# Side-chain replacements in a minibinder for glutathione S-transferase T3

The target is glutathione S-transferase T3 from Cardamine amara subsp. amara, possibly just one domain of it.

Target sequence: MTSKRTTSYSVEEDILLCHVYLDVSQNPITGINQSGDQFWGRVKTEYDKSTVACTQERPRRSLQTRMSTILTACSKLRGRINQIENKNPSGASREDIVNQAKMLLTQEANYSKGFKFDHVWPILEVLRN

Starting minibinder: SIKEELKSLLSQLSFTGDDGSFYVPANGDFDADDADADDIVEVDIDEYLDKLIKTHSEDDLENMIEFFMELLKIMKANQ

Computed backbone of the complex, before any changes:
Amino acid sequence: MTSKRTTSYSVEEDILLCHVYLDVSQNPITGINQSGDQFWGRVKTEYDKSTVACTQERPRRSLQTRMSTILTACSKLRGRINQIENKNPSGASREDIVNQAKMLLTQEANYSKGFKFDHVWPILEVLRN
Amino acid sequence: SIKEELKSLLSQLSFTGDDGSFYVPANGDFDADDADADDIVEVDIDEYLDKLIKTHSEDDLENMIEFFMELLKIMKANQ
């Protein structure tokens, strides 16, 4: 059989990855003698405990790269939100500000198809600005 | 400098290896429908950051730094 193969991350995989990343990064034990390689080994160990991981096995470097992709996109959306908030001190609704920020982001070449991480943005937007 | 600040933040966030390696998708378009998300290439972090700085405004770079700094503060504050 000759068919296209895709290994795109599912919504459930992205959600699992973000939670595991934050959980491992906030574990007091991991703050002692951890290298970056040891950190991602721990992320993969925890990720693989979930039944979500059974649908597609993900190499350690795939998890690492996906997380950096998500964080970069979220940092860009946060930047556009900051840009709009600085122009609109009258207190437009948060929903309106975020929607405007997403529209601005689509003007960038890498994001012309829109912001792809709505499903994990709520997890990451609780990071203080 | 912005470059050294970003490099330090990415290291503290665990995105650089012990040897300065950094990993990106082999397909530069991470949202392509037929992209293989497991197809990853190693790049040199200094070269990656040099390109990032050339392709982004100072405001964009400062916003990235601020976002990464706040993430790092949360990771360190859980104590």

All structures and outcomes here are a model's predictions about the interface, and none is a laboratory measurement.

## Candidate 1

M75I is predicted to boost binding. In the binder's third helix, methionine touches only target S25, while isoleucine also reaches L22 and Q26. Binder Q79 gains a hydrogen bond to the S25 backbone. The compact, branched side chain probably fits this helical surface better. This becomes the working design.

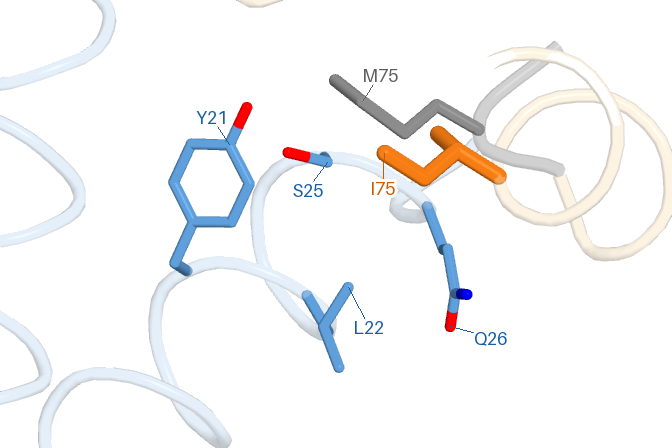
M75I beside target Y21, L22, S25 and Q26, with the old side chain gray, the new one orange and target residues blue. Only one of the repeated predictions is pictured each time, with dashes for its possible hydrogen bonds; the description keeps to bonds found in a majority of the models.

## Candidate 2

With Y23F, L71A and I75A, the modelled interface deteriorates. In the binder's first strand, F23 lacks the hydroxyl that can hydrogen-bond to target R61, though its backbone bonds to T65. In the third helix, A71 loses target L71, and A75 only grazes S25 and Q26. Reduced hydrophobic packing is a plausible cause, but the three effects cannot be separated. The working design stays.

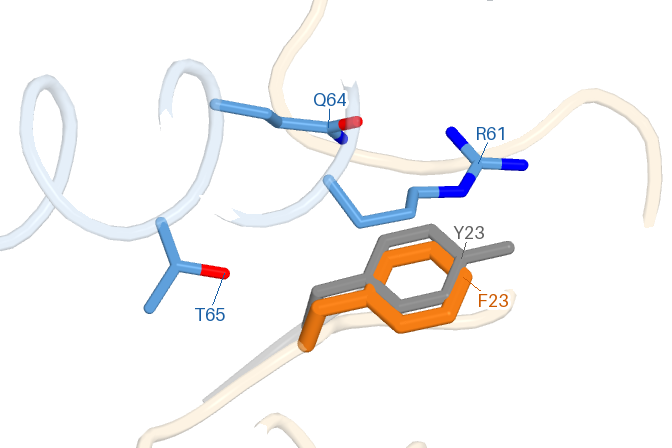
Y23F with target R61, Q64 and T65.

## Candidate 3

L13M, F67V and I75F give a large predicted loss and are dropped. M13 keeps its backbone hydrogen bond to target Y21, and F75 trades target L22 for Y21. Binder F67 spans target C74, S75, R78 and V126, whereas valine reaches only S75 and R78. Losing that broad ring may account for part of the damage.

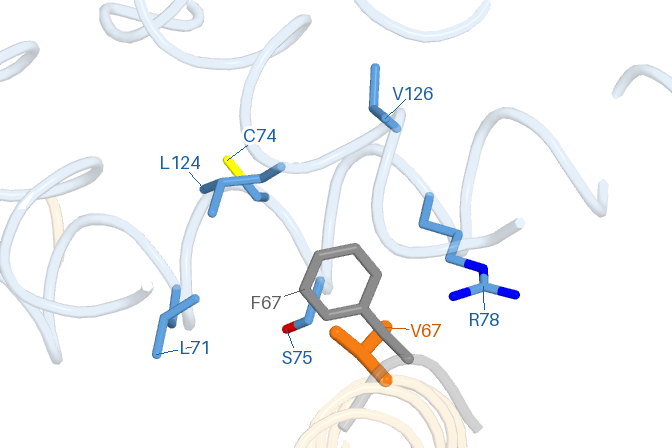
F67V with target C74, S75, R78 and V126.

## Candidate 4

G17E leaves predicted binding about the same and is not kept. The loop glycine has no steady partner. Glutamate forms a salt bridge with target R61 and a hydrogen bond to Q64, but also approaches the negative target D37. Repulsion and the cost of removing water from a charge may cancel the new attractions.

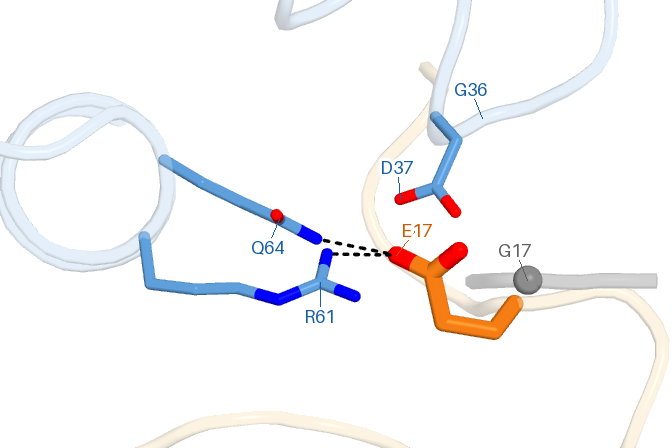
G17E among target D37, R61 and Q64.

## Candidate 5

The set A37D, I40V and I75M is disfavored by the calculation and set aside. Binder D37 adds a salt bridge to target R66 and a hydrogen bond to the Y9 backbone. However, the shorter V40 in the second strand loses target S62, and M75 gives up L22 and Q26. Undoing the first candidate's replacement probably contributes.

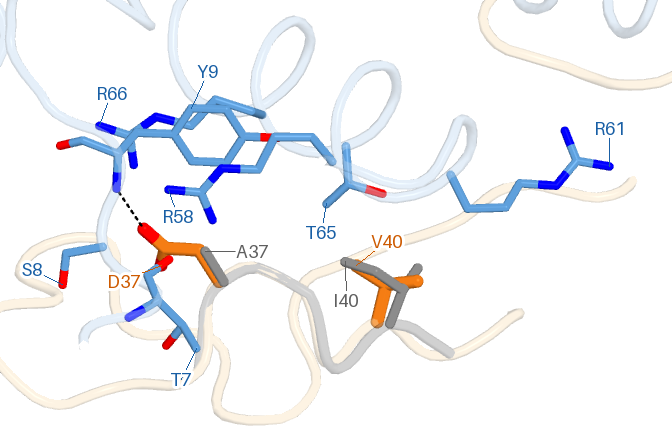
A37D and I40V near target Y9, R61, T65 and R66.

## Candidate 6

Y23L, D33E and A35S together make little predicted difference, so the working design stands. L23 still lies against target R61 and Q64, without a hydrogen bond. In the binder's loop, E33 loses the salt bridges to target K113 and K116, while binder D31 picks up K113. Position 35 remains marginal. Tyrosine's hydrogen bond therefore looks dispensable, at least in this combination.

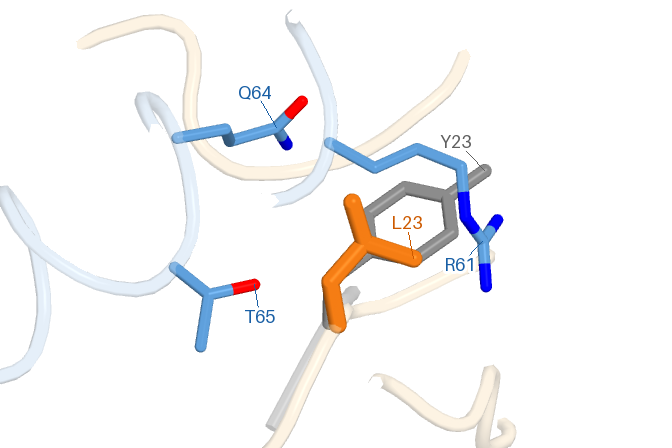
Y23L with target R61, Q64 and T65.

## Candidate 7

D18V is expected to reduce affinity and is discarded. The loop aspartate rests against target S35, but valine finds no stable partner. Elsewhere, binder A37 loses its backbone hydrogen bond to target S62, and binder D38 loses packing against P59 and S62. Aspartate may support a loop shape that the branched, nonpolar valine disturbs.

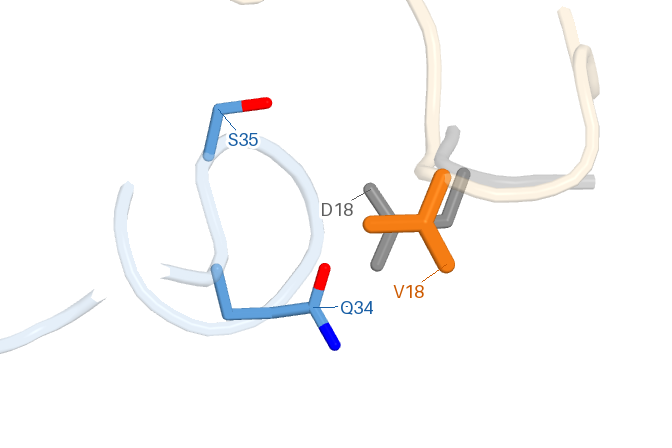
D18V near target Q34 and S35.

## Candidate 8

With S14V, F15V and D38S, the modelled interface deteriorates sharply. V14 preserves serine's contacts with target F39 and W40. Binder F15 nestles among target Y21, W40, M67, S68 and L71, of which valine packs against only S68. S38 hydrogen-bonds to target T6 but gives up aspartate's salt bridge to R58 and hydrogen bond to S62. Both the emptied pocket and the missing charge could matter. None is carried forward.

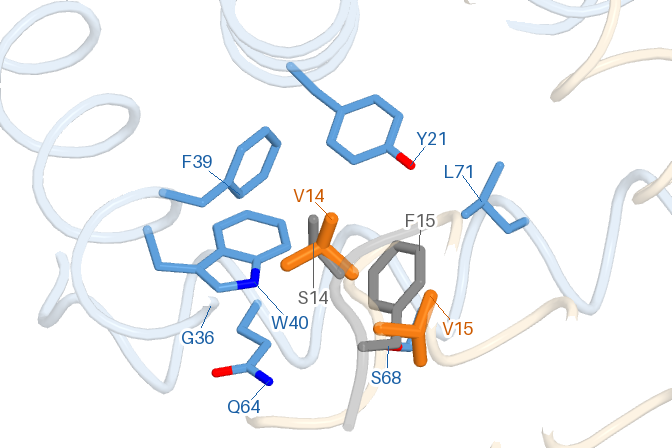
F15V and S14V with target Y21, F39, W40, S68 and L71.

## Candidate 9

S14N is neutral in the calculation and is not adopted. Like serine, asparagine touches target F39 and hydrogen-bonds to W40 through its own backbone, which needs no particular side chain. Binder D38 loses its contacts with target P59 and S62 at no evident cost, while keeping the R58 salt bridge.

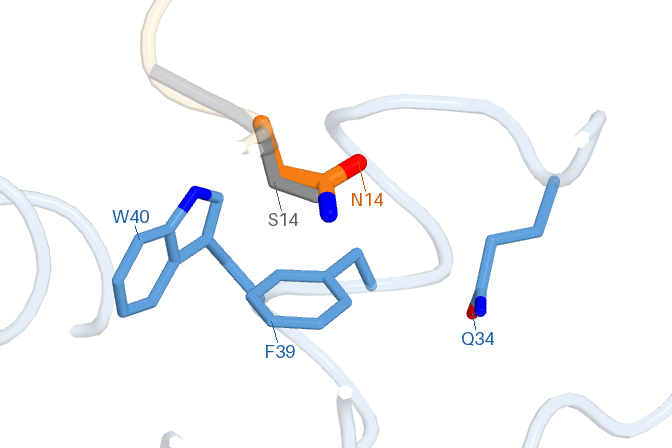
S14N beside target F39 and W40.

## Candidate 10

F30R brings no clear predicted change, and the working design remains. The loop phenylalanine leans on target T69, whereas arginine merely brushes N110. Tolerance of such different chemistry suggests that this ring contributes little.

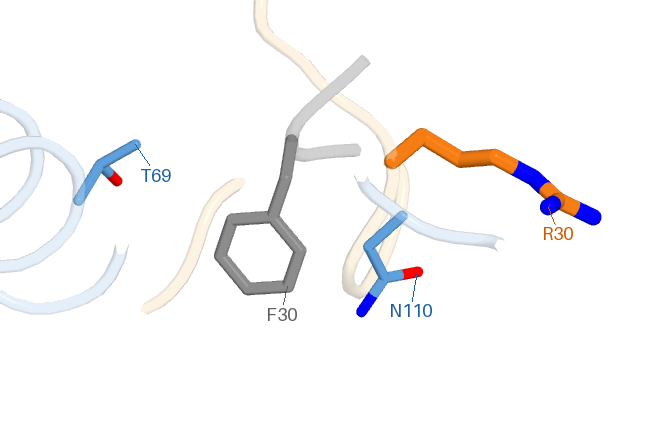
F30R near target T69 and N110.

## Candidate 11

D60W is predicted to diminish binding and is rejected. Aspartate in the binder's third helix forms a salt bridge with target R80. Tryptophan replaces it with packing against K76, R80, L105 and E108. This mostly charged patch seems to value a complementary charge above a large ring, despite the wider contact.

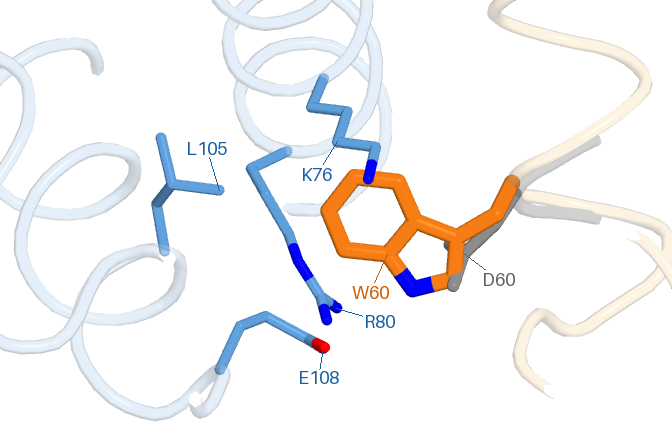
D60W with target K76, R80, L105 and E108.

## Candidate 12

After E66A, expected affinity is essentially unchanged. This helical glutamate only skims target N82, and alanine only skims N129, so there is apparently little to lose or gain. The working design keeps E66.

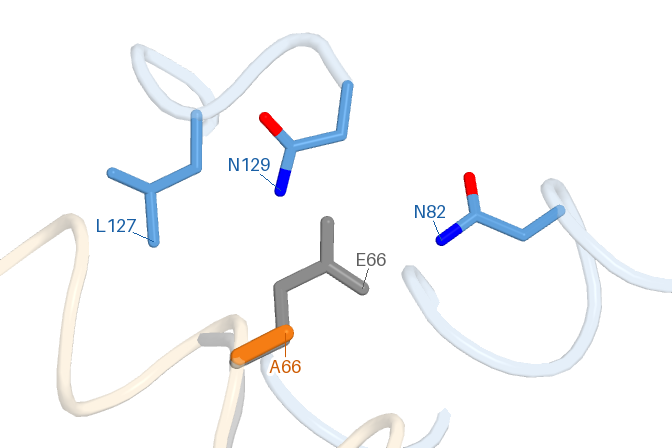
E66A near target N82 and N129.

## Candidate 13

With S14N, E70D and I74Y, the modelled interface improves, and all three enter the working design. N14 keeps the contacts with target F39 and W40. In the third helix, D70 exchanges packing on target V126 for a salt bridge with R78, and Y74 rests on L127 where isoleucine met V126. Binder F67 and L71 also gain target L71 and L127, respectively. Since S14N alone was neutral, the helix replacements are the likelier source, perhaps by combining charge pairing with better hydrophobic coverage.

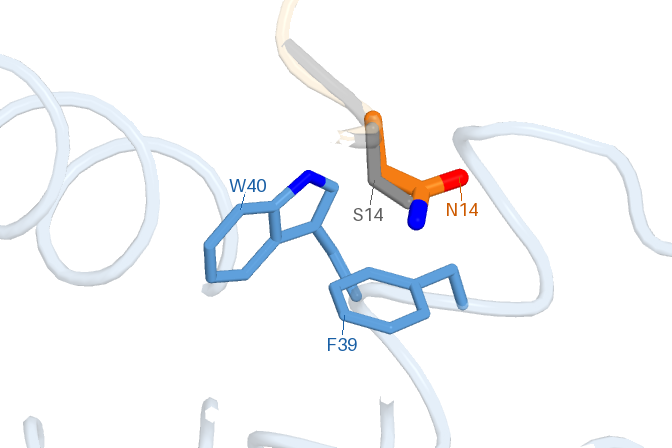
S14N with target F39 and W40.

## Candidate 14

F15I produces a predicted loss and is not retained. Of the pocket formed by target Y21, W40, M67, S68 and L71, isoleucine reaches only L71. Binder D38 also loses its salt bridge to target R58. This lone replacement suggests that hydrophobicity is insufficient: the pocket seems to need phenylalanine's reach and flat shape.

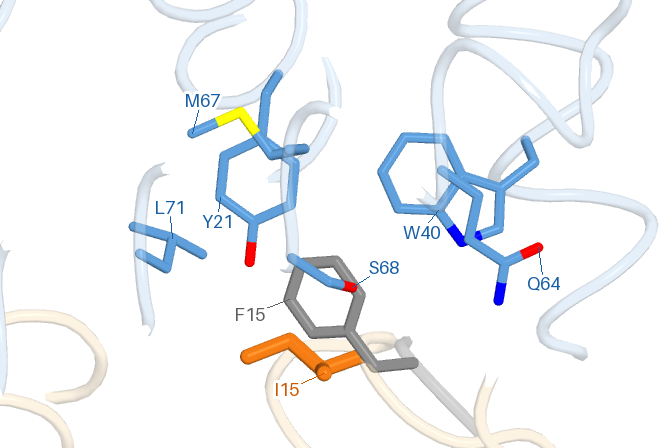
F15I among target Y21, W40, M67, S68 and L71.

## Candidate 15

F15D, D33A and F67V are strongly disfavored by the calculation, leaving the working design in place. D15 hydrogen-bonds through its backbone to target Q64 but abandons the pocket, a poor environment for a charge. A33 touches target K116 without the former salt bridge, and V67 loses target L71 and C74. Removing both aromatic rings is a likely explanation, though the shares are unknown.

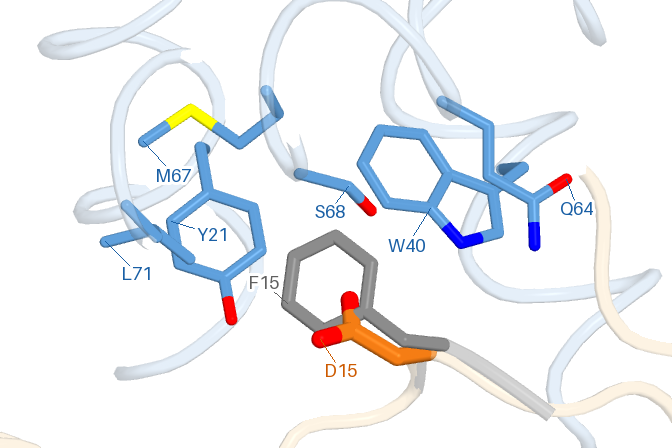
F15D with target Y21, W40, Q64, M67 and L71.

## Candidate 16

Together, F22L, N63T and N78A are expected to reduce affinity and are left behind. Binder F22 hardly meets target S68, and leucine has no lasting contact. T63 keeps target G79 and adds R78, while A78 still touches Q26. These small contact changes do not explain the loss well.

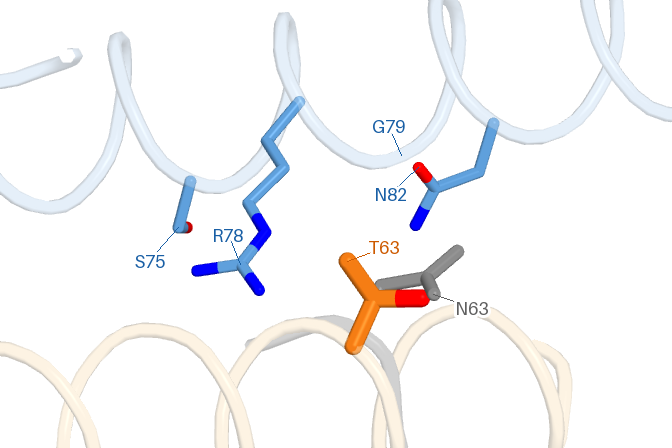
N63T beside target R78 and G79.

## Candidate 17

Y23F, A37D and Y74I are predicted to diminish binding, so none is kept. F23 stays against target R61 but loses the hydrogen bond and the Q64 contact. I74 still meets target L127. Binder D37 gives up target Y9 and the backbone bond to S62, while its neighbor D38 loses its R58 salt bridge and S62 hydrogen bond. A displaced loop may contribute, as may removing the ring at 74.

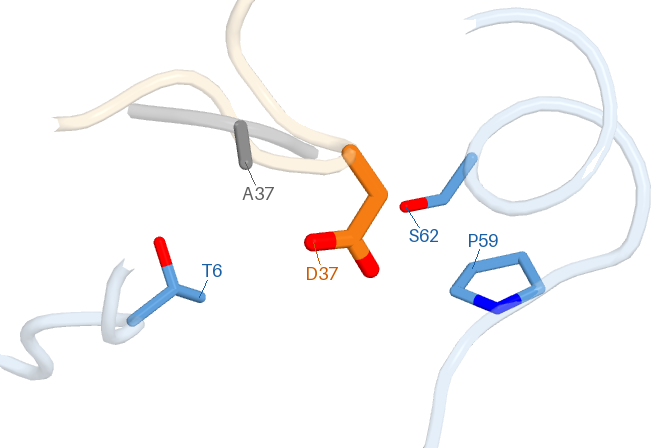
A37D near target T6, P59 and S62, with the old binder laid onto the new pose.

## Candidate 18

A large predicted loss follows F15M, D33I and A37E, and the working design is unchanged. M15 keeps most of the pocket but misses target M67. I33 forfeits the salt bridge to target K116, E37 has no steady partner, and binder D38 again loses target R58, P59 and S62. A more flexible pocket residue and a detached loop probably compound each other.

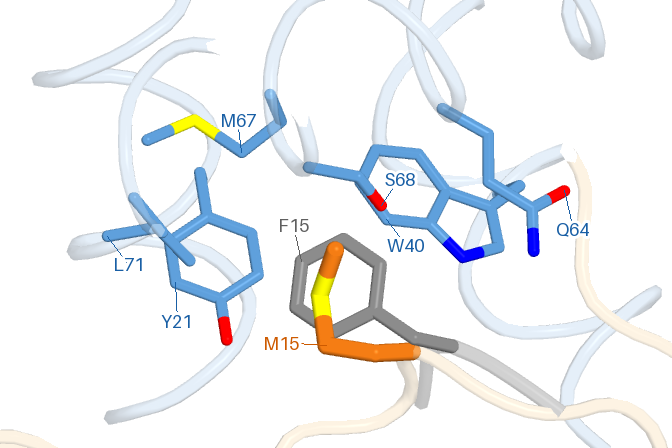
F15M among target Y21, W40, M67, S68 and L71.

## Candidate 19

D29N leaves the modelled interface about as good as before and is not adopted. The loop aspartate just grazes target N110, and asparagine makes no steady contact. A charge this peripheral appears to matter little.

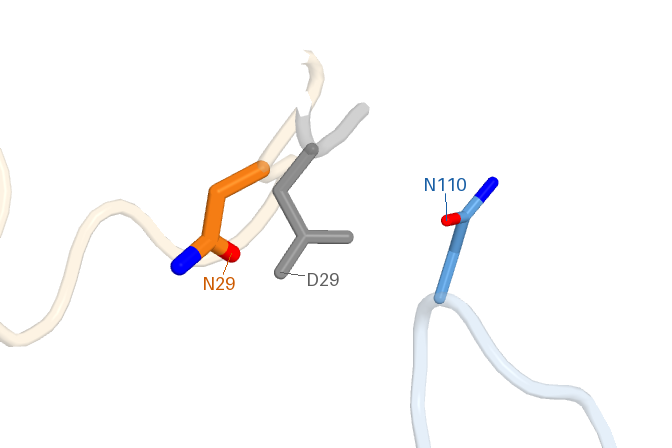
D29N near target N110.

## The resulting design

The best design is candidate 13, carrying S14N, E70D, I74Y and M75I. It is predicted to bind far better than the start, and its interface is modelled with confidence.

Final sequence: SIKEELKSLLSQLNFTGDDGSFYVPANGDFDADDADADDIVEVDIDEYLDKLIKTHSEDDLENMIEFFMDLLKYIKANQ

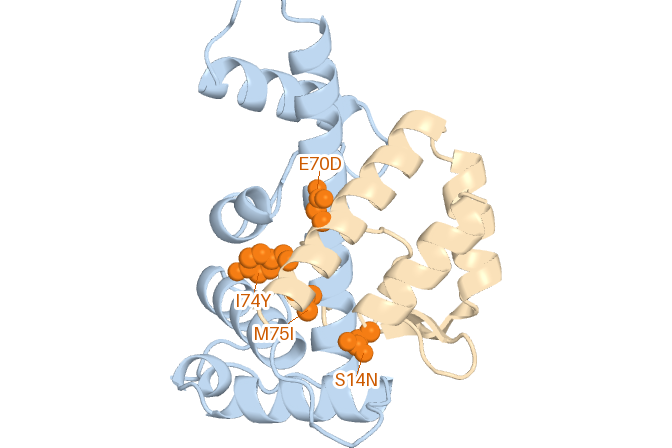
The whole final complex, with the target pale blue, the binder pale orange and side chains that differ from the start as orange spheres.

## What this target wants from a binder

The predictions favor phenylalanine at binder position 15, filling the pocket of target Y21, W40, M67, S68 and L71. Along the third helix, they favor isoleucine at 75 against target S25 and Q26. Evidence from combined replacements also supports phenylalanine at 67 across target L71 to R78, leucine at 71, and the pair of D70 facing target R78 and Y74 on target L127.

Elsewhere, the calculations prefer aspartate at binder 60, paired with target R80, and at 18, beside target S35. Binder D38 also looks worth preserving, since its salt bridge to target R58 disappears only in disfavored candidates. Binder positions 14, 17, 29, 30 and 66 tolerate the single replacements tried.

The predictions argue against shrinking or charging the aromatic anchors, and against trading the R80 salt bridge for bulk. Acidic residues at binder 37 also appear only in disfavored combinations. Extra contacts help in these models only when their shape and chemistry suit the surface they meet.